Editing a minibinder against a ThiamineS protein

The binder covers a surface made of the target's glycine-rich C-terminal tail, the strands beside it and a neighbouring patch of short helices and loops. The target is a ThiamineS protein from Synergistales, possibly one domain of it, and the binder is a helical protein of 90 residues.

Target sequence: MYVWVTVRLKGQLCWYDKERRRELTLEATSLTVRTILQKLGIPESELYMATVDGAKTSLDQPLKDGATVELLPAIGGG

Starting binder: DNRIIWQILYVLKDFAAEDKNIKDKKEVERLLKEAERFIKEGKEKETLKTFKRILNLFSEKAADDFFLYMSNVSRSPGAKDILKYLKAPQ

Here is the predicted structure of the unmutated complex.
Amino acid sequence: MYVWVTVRLKGQLCWYDKERRRELTLEATSLTVRTILQKLGIPESELYMATVDGAKTSLDQPLKDGATVELLPAIGGG
Amino acid sequence: DNRIIWQILYVLKDFAAEDKNIKDKKEVERLLKEAERFIKEGKEKETLKTFKRILNLFSEKAADDFFLYMSNVSRSPGAKDILKYLKAPQ
Repeated sequence: MYVWVTVRLKGQLCWYDKERRRELTLEATSLTVRTILQKLGIPESELYMATVDGAKTSLDQPLKDGATVELLPAIGGG
Repeated sequence: DNRIIWQILYVLKDFAAEDKNIKDKKEVERLLKEAERFIKEGKEKETLKTFKRILNLFSEKAADDFFLYMSNVSRSPGAKDILKYLKAPQ
């Protein structure tokens, strides 16, 4: 039982990906924005907000299979 | 070392990639490379001038969306000062 999500790394967030991908797929038995940040090595201070399928979401809300998550960075907040 | 400048470069890359009505896509791609080179060389003034040139090649909607987004996500006086410069004519 796996959850599959598409993650879009906006702005400078692709710096945390070795291949500098702006979009990638993650799968796990459960996912939240917080666990996505942990898996990708992105500090929470880098994040301005996240959306799931276009709607603002909290860091701890469980993600549905097939969700598209956009991570929008803060600028000058690091 | 100019973290804010690097952050702005990557936001410009995002908006350029999404702008279906960009005035000159090849020139924007060249200018993005030029801006990156200036950042690596520590040439802040040249970088910011290059950012302005890039923004002038965005569609009107993309440029407006860029400034709206940046106004919402900028958390420091330094970032806000740069945005003021980029928005000013010439």

Nothing here is measured in a lab: structures and outcomes alike are computed by a predictive model.

The binder's first helix lies against the target's Gly11, Gln12 and Trp15 and reaches the tail. Its fourth helix and the following loop meet the target's Tyr48 and the stretch from Leu72 to Gly77. Every edit is to the binder, and each variant is built on and compared with the running best, initially the starting design.

Q: What happens on changing serine 76 to isoleucine?

A: Predicted binding is weaker, so the edit is dropped. The serine sits in the loop after the fourth helix, against the target's Gly76. With isoleucine, the model finds no reliable placement for the binder. A bulkier side chain may fit poorly so close to the tail's backbone.

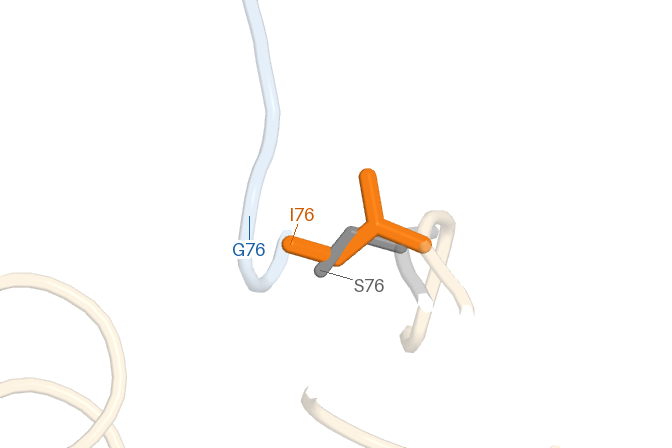
Serine 76 to isoleucine beside the target's Gly76, with the old side chain gray, the new one orange and the target blue. Dashes in these pictures mark polar contacts in a single prediction; the text follows the consensus of the predictions, so the two can differ.

Q: How does a variant with tyrosine 10 to tryptophan and arginine 75 to tryptophan fare?

A: It is less likely to bind, by the model, and is set aside. The tyrosine, in the first helix, nestles among the target's Gly11, Gln12, Cys14 and Trp15. The loop arginine rests on the target's Ala74 and Gly77 and forms a backbone hydrogen bond with Ile75. The variant's position is uncertain, and either large ring could be responsible.

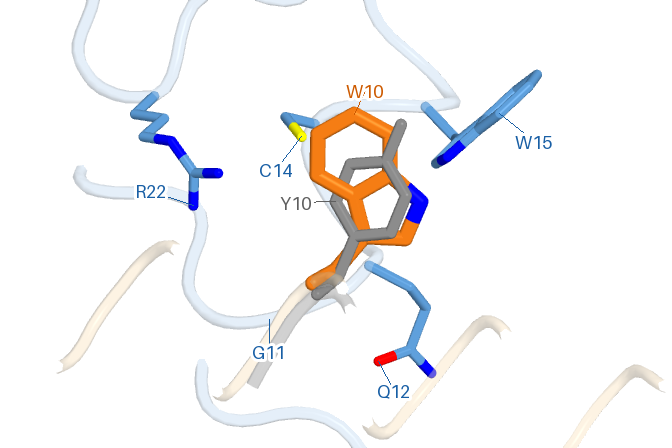
Tyrosine 10 to tryptophan among the target's Gly11, Gln12, Cys14, Trp15 and Arg22.

Q: What about valine 73 to methionine with serine 74 to isoleucine?

A: Predicted binding is reduced, and neither edit stays. The valine, in the fourth helix, touches the target's Tyr48 and Ile75 and bonds to Ile75 backbone to backbone, while the serine only grazes Ile75. No convincing complex emerges. Extra bulk may hold the backbones apart, though the two edits cannot be judged separately.

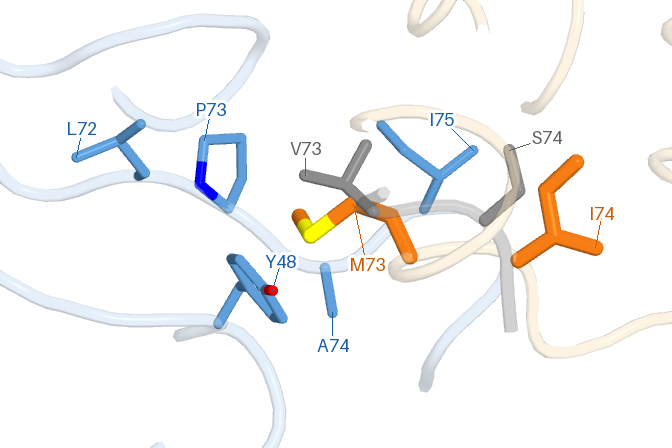
Valine 73 to methionine and serine 74 to isoleucine near the target's Tyr48 and Leu72 through Ile75.

Q: What follows from tyrosine 69 to phenylalanine?

A: Predicted binding is improved, and this variant becomes the running best. The fourth-helix tyrosine lies against the target's Leu72 and donates a hydrogen bond to the backbone of Pro73. Phenylalanine gives up that bond and packs against both residues, while the binder's Arg75 loses touch with the target's Gly77. A plain ring seems to suit this greasy spot, perhaps because burying a hydroxyl costs more than its bond repays.

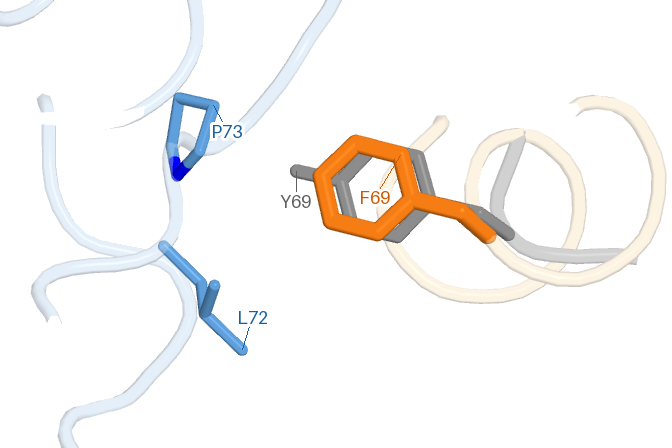
Tyrosine 69 to phenylalanine beside the target's Leu72 and Pro73.

Q: What is the effect of valine 11 to alanine with asparagine 72 to methionine?

A: Predicted binding is much weaker, and both are discarded. The first-helix valine just brushes the target's Gly11 and Ile75, and the fourth-helix asparagine leans on Tyr48. The model cannot place the variant with confidence. These modest contacts do not explain so large a loss or show which edit causes it.

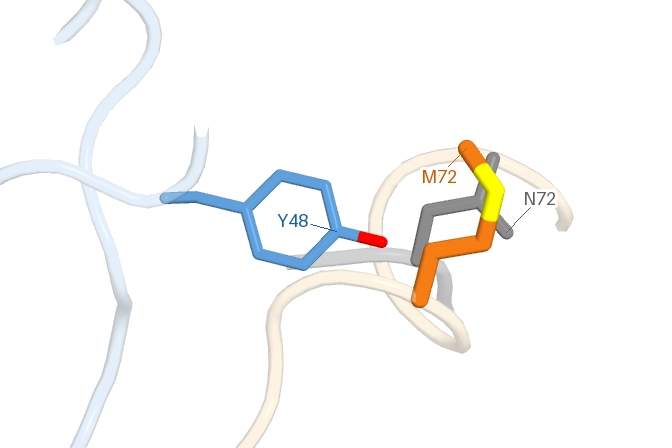
Asparagine 72 to methionine next to the target's Tyr48.

Q: How do phenylalanine 69 to leucine and serine 76 to tyrosine work out together?

A: By the model, this variant is far less likely to bind, so the running best stands. One edit removes the ring lying on the target's Leu72 and Pro73, and the other puts a ring where serine meets the target's Gly76. No dependable binding position remains. Lost packing, crowding or both could be the cause.

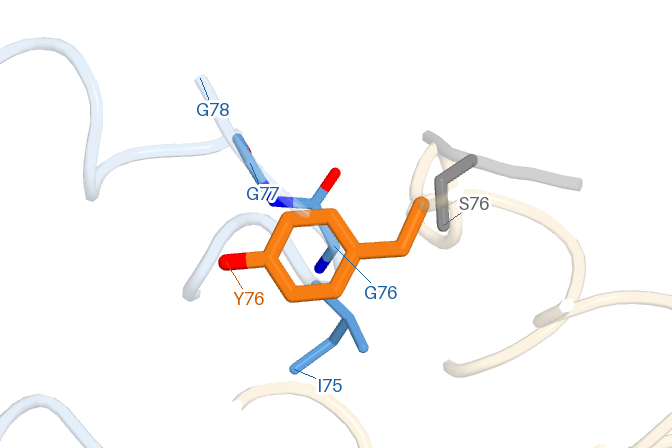
Serine 76 to tyrosine, laid onto the earlier design's pose, beside the target's Ile75 through Gly78.

Q: And tryptophan 6 to tyrosine with phenylalanine 69 to leucine?

A: Predicted binding is reduced, and the pair is dropped. In the first helix, tyrosine touches the target's Trp15 as tryptophan does, and the binder's Tyr10 picks up a contact with the target's Gln12. Leucine, however, keeps no steady hold on the target, giving up Leu72 and Pro73. That makes the missing ring the likelier cause, though it is not tested alone.

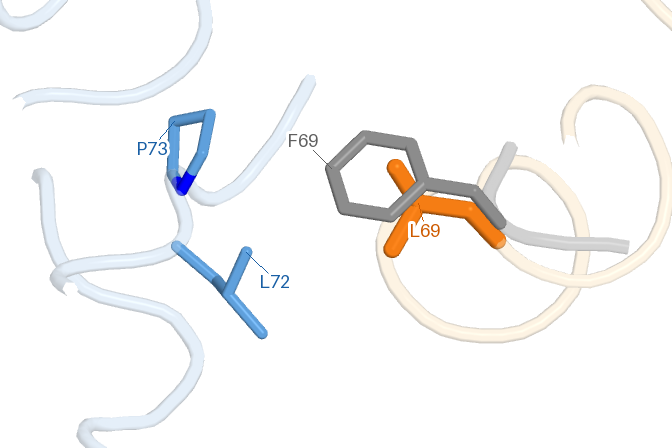
Phenylalanine 69 to leucine near the target's Leu72 and Pro73.

Q: What does tryptophan 6 to methionine do?

A: Predicted binding is much stronger, and the edit joins the running best. Both side chains pack against the target's Trp15, so the contacts alone do not explain the gain. Flexible methionine may settle against that ring more comfortably than a rigid aromatic side chain, and sulfur often pairs well with aromatic faces.

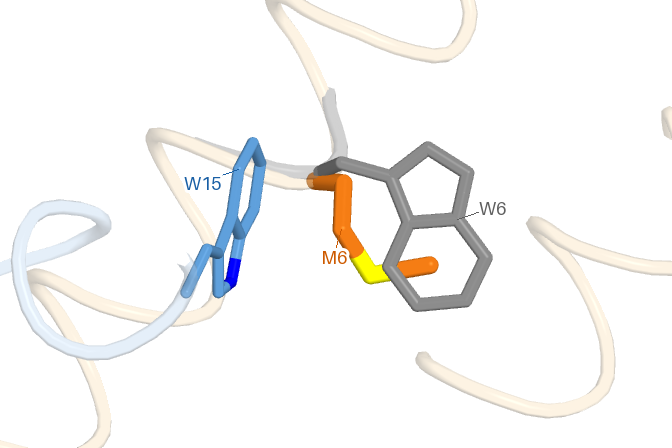
Tryptophan 6 to methionine against the target's Trp15.

Q: What comes of aspartate 14 to asparagine with glutamate 18 to leucine?

A: Predicted binding is greatly reduced, so both first-helix acids stay. The aspartate forms a salt bridge with the target's Arg22, hydrogen-bonds to the backbone of Gly11 and touches Lys10. The glutamate forms a salt bridge with that same lysine. Without them the binder's placement is uncertain. This basic patch probably needs negative charge opposite it, though each acid's share is unknown.

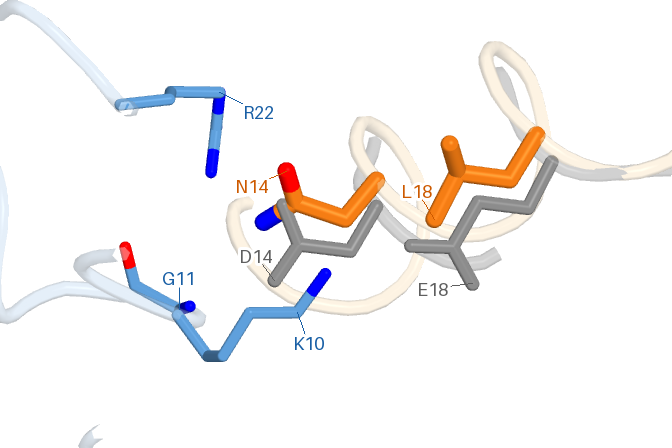
Aspartate 14 to asparagine and glutamate 18 to leucine, laid onto the earlier design's pose, facing the target's Lys10, Gly11 and Arg22.

Q: How does the design respond to valine 73 to alanine with glycine 78 to glutamate?

A: It is more likely to bind, by the model, and both edits are carried forward. Alanine gives up valine's packing on the target's Ile75 but keeps the backbone bond to it and the contact with Tyr48. The binder's Arg75 regains the target's Gly77, its Ala79 reaches Ile75, and its Phe69 leaves Leu72.

Position 78, in the fifth helix, has no lasting target contact before or after. The smaller alanine may let the tail settle closer, or glutamate may steady its helix, so neither edit can take the credit alone.

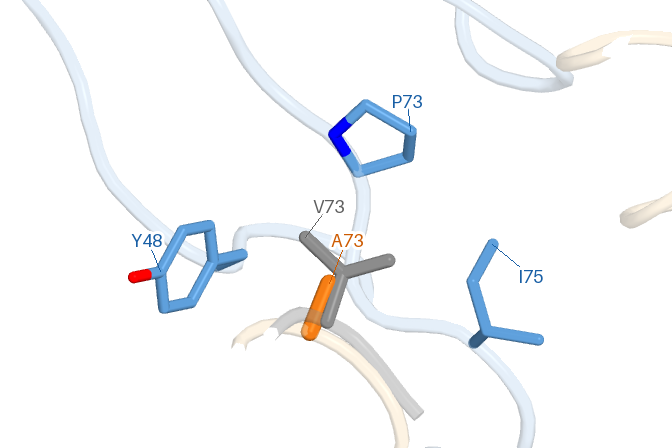
Valine 73 to alanine beside the target's Tyr48, Pro73 and Ile75.

Q: What happens with methionine 70 to isoleucine?

A: Predicted binding is about the same, and methionine is retained. Either hydrophobic side chain packs from the fourth helix against the target's Ile75, which suggests some freedom of shape here. The binder's Ser76 and Ala79 lose their contacts with the tail at no evident cost.

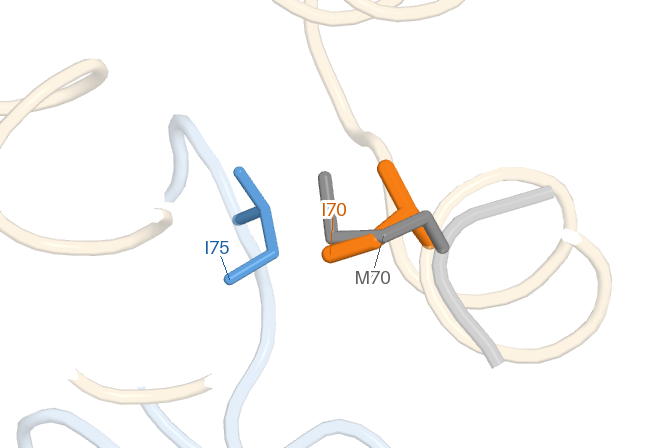
Methionine 70 to isoleucine against the target's Ile75.

Q: What about proline 77 to lysine with alanine 88 to isoleucine?

A: Predicted binding is essentially unchanged, and neither is adopted. Position 77 is in the fifth helix and position 88 is near the binder's end. Neither engages the target consistently in either form, which probably explains the result.

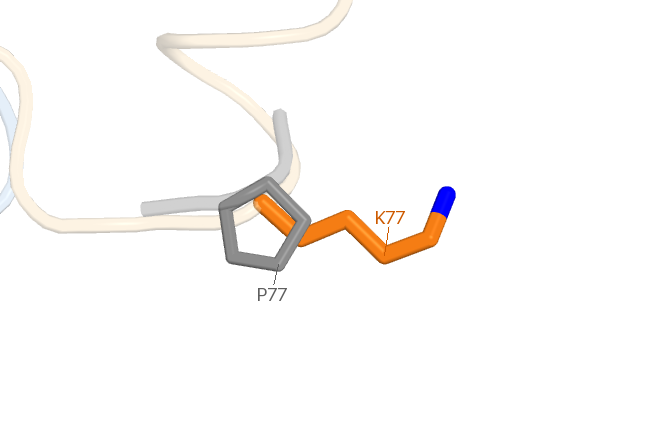
Proline 77 to lysine, with no target residue close enough to be drawn.

Q: How do lysine 25 to glutamate and glutamate 41 to glutamine fare?

A: The variant is about as likely to bind, by the model, so the running best stands. Both positions are in the second helix, off the interface before and after. Their charges apparently matter little without a partner on the target.

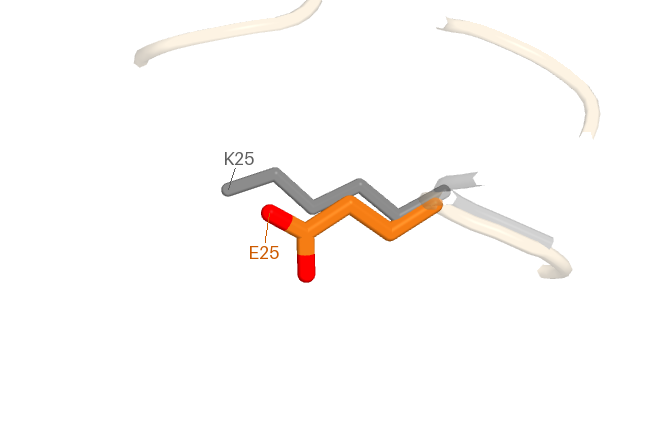
Lysine 25 to glutamate, with no target residue near enough to show.

Q: What results from lysine 13 to methionine with glutamate 29 to aspartate?

A: Predicted binding is effectively unchanged, and the pair is left out. Lysine and methionine alike only skim the target's Arg22 from the first helix, while position 29, in the second, stays clear of the target. Removing a positive charge near an arginine could help in principle, but this contact may be too slight to matter.

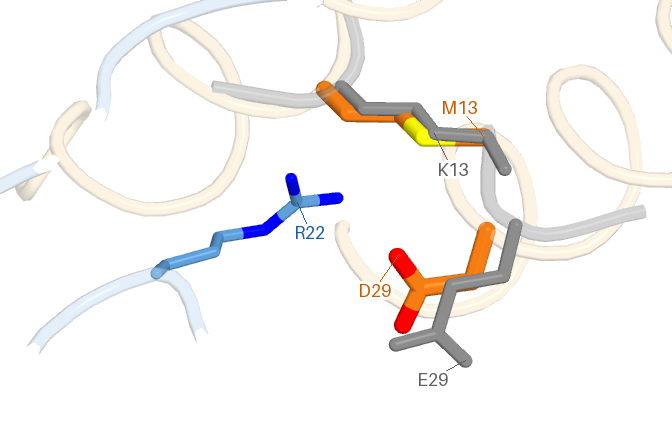
Lysine 13 to methionine and glutamate 29 to aspartate, with the target's Arg22.

Q: What does serine 76 to tyrosine do on its own?

A: Predicted binding is weaker, and serine stays. Tyrosine still touches the target's Gly76, but the binder's Arg75 loses the target's Gly77 and its Ala79 loses Ile75. Together with the isoleucine result, this suggests that bulk here disturbs the loop's fit along the tail.

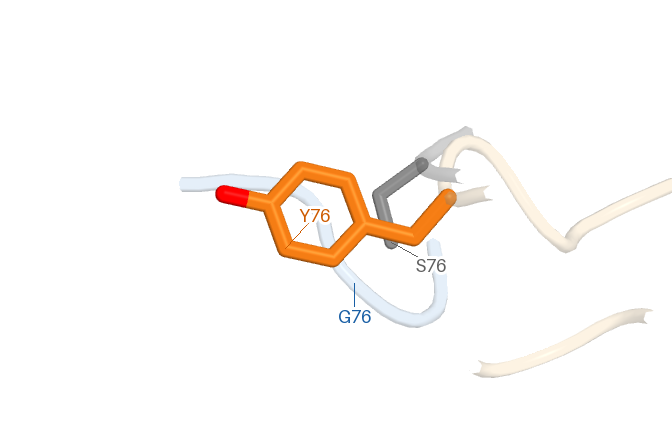
Serine 76 to tyrosine beside the target's Gly76.

Q: And asparagine 72 to leucine?

A: Predicted binding is much the same, so the edit is not kept. Leucine rests on the target's Tyr48 as asparagine does, while the binder's Ala79 slips off the target's Ile75. A hydrophobic side chain is evidently tolerated here, so added greasiness alone is unlikely to explain the earlier loss with methionine 72 and alanine 11.

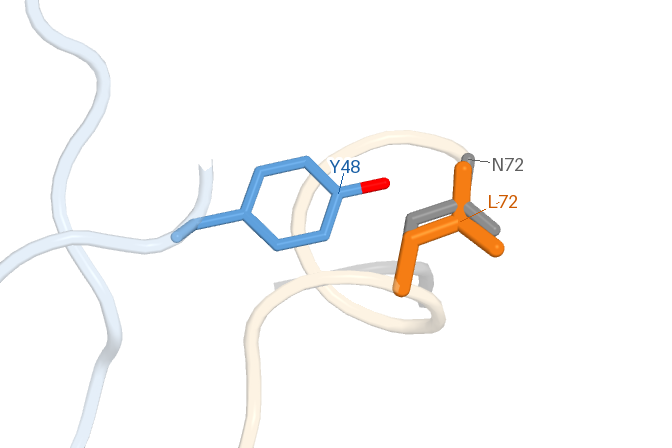
Asparagine 72 to leucine against the target's Tyr48.

Q: What follows from phenylalanine 69 to isoleucine with alanine 73 to glycine?

A: The variant is much less likely to bind, by the model, and is discarded. In the running best, phenylalanine spans the target's Tyr48 and Pro73, whereas isoleucine reaches only Tyr48. Glycine keeps the backbone bond to the target's Ile75 but loses Tyr48. The binder's Tyr10 gains a contact with the target's Gln12. Both edits thin the packing, and glycine may also loosen the helix, so either or both could account for the loss.

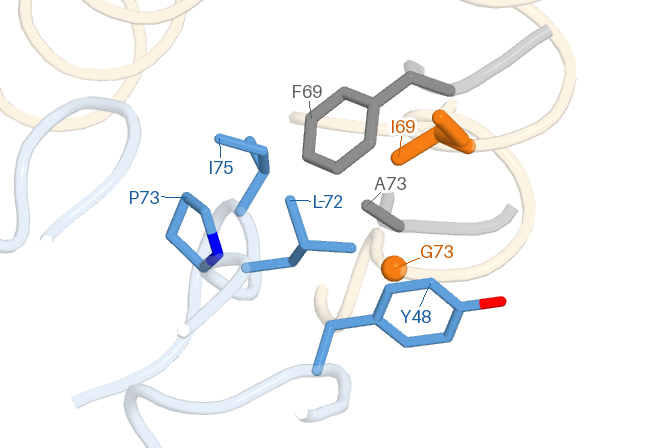
Phenylalanine 69 to isoleucine and alanine 73 to glycine near the target's Tyr48, Leu72, Pro73 and Ile75.

Q: What is the effect of alanine 73 to serine?

A: Predicted binding is about unchanged, and alanine remains. Serine preserves both the contact with the target's Tyr48 and the backbone bond to Ile75. Small size seems to count for more here than polarity.

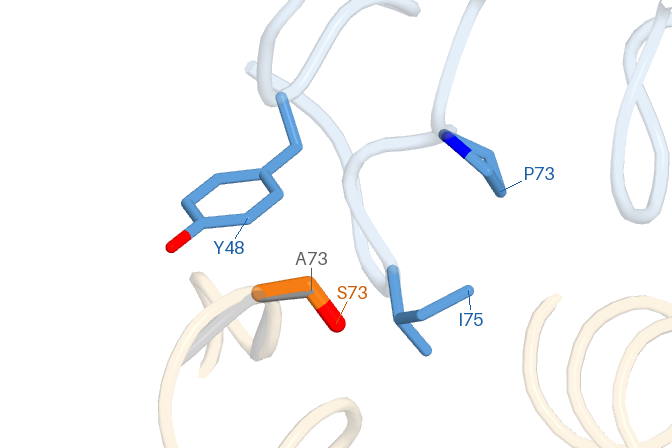
Alanine 73 to serine beside the target's Tyr48, Pro73 and Ile75.

Q: What happens on changing phenylalanine 69 to tryptophan?

A: Predicted binding is sharply reduced, so phenylalanine stays. Tryptophan keeps the target's Tyr48 and Pro73, adds Ile75 and hydrogen-bonds to the Pro73 backbone. The binder's Tyr10 gains the target's Gln12, but its Met70 loses Ile75. The larger ring may displace its neighbour, and as with tyrosine, a hydrogen bond from this position does not bring a better prediction.

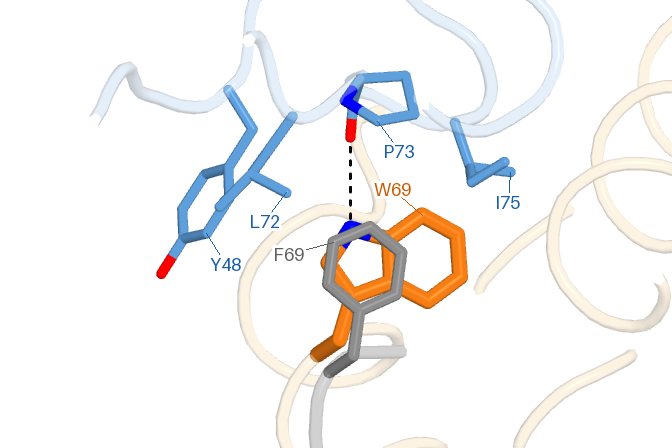
Phenylalanine 69 to tryptophan among the target's Tyr48, Leu72, Pro73 and Ile75.

The best design overall carries tryptophan 6 to methionine, tyrosine 69 to phenylalanine, valine 73 to alanine and glycine 78 to glutamate. Its predicted binding is much stronger than the starting design's, and the model places it with confidence.

Final binder: DNRIIMQILYVLKDFAAEDKNIKDKKEVERLLKEAERFIKEGKEKETLKTFKRILNLFSEKAADDFFLFMSNASRSPEAKDILKYLKAPQ

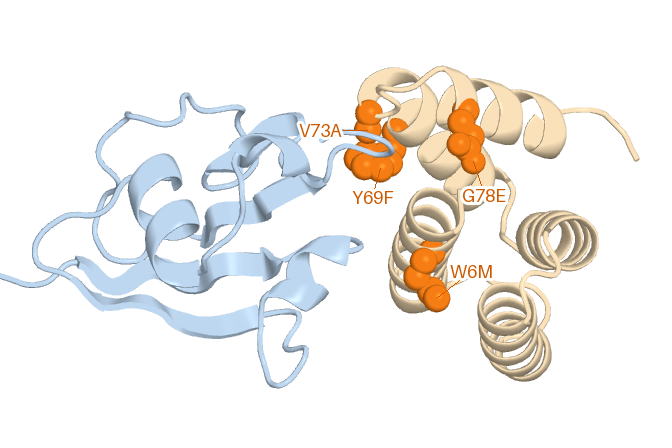
The whole final complex, with the target pale blue, the binder pale orange and side chains that differ from the start as orange spheres.

Along the binder's first helix, the predictions favor flexible methionine at position 6 against the target's Trp15. They also favor keeping Tyr10 beside it and the acids at 14 and 18 opposite the target's Arg22 and Lys10, though these are tested only in paired edits. The binder's Arg3 forms a salt bridge with the target's Glu46, and its Ile4 and Gln7 meet the tail, but none of the three is varied.

In the fourth helix and loop, the predictions favor phenylalanine at 69 against the target's Tyr48 and Pro73, with methionine or isoleucine at 70 against Ile75. Position 72 accepts asparagine or leucine. Small residues appear to suit 73 (alanine or serine) and 76 (serine), and the binder's backbone at 73 and 75 hydrogen-bonds to the target's Ile75.

The predictions argue against bulk at 76 and a larger or more polar ring at 69. On the weaker evidence of paired edits, they also discourage leucine or isoleucine at 69, methionine or glycine at 73, and neutralizing both acids. Above all, they favor a close fit along the target's tail over simply adding larger side chains.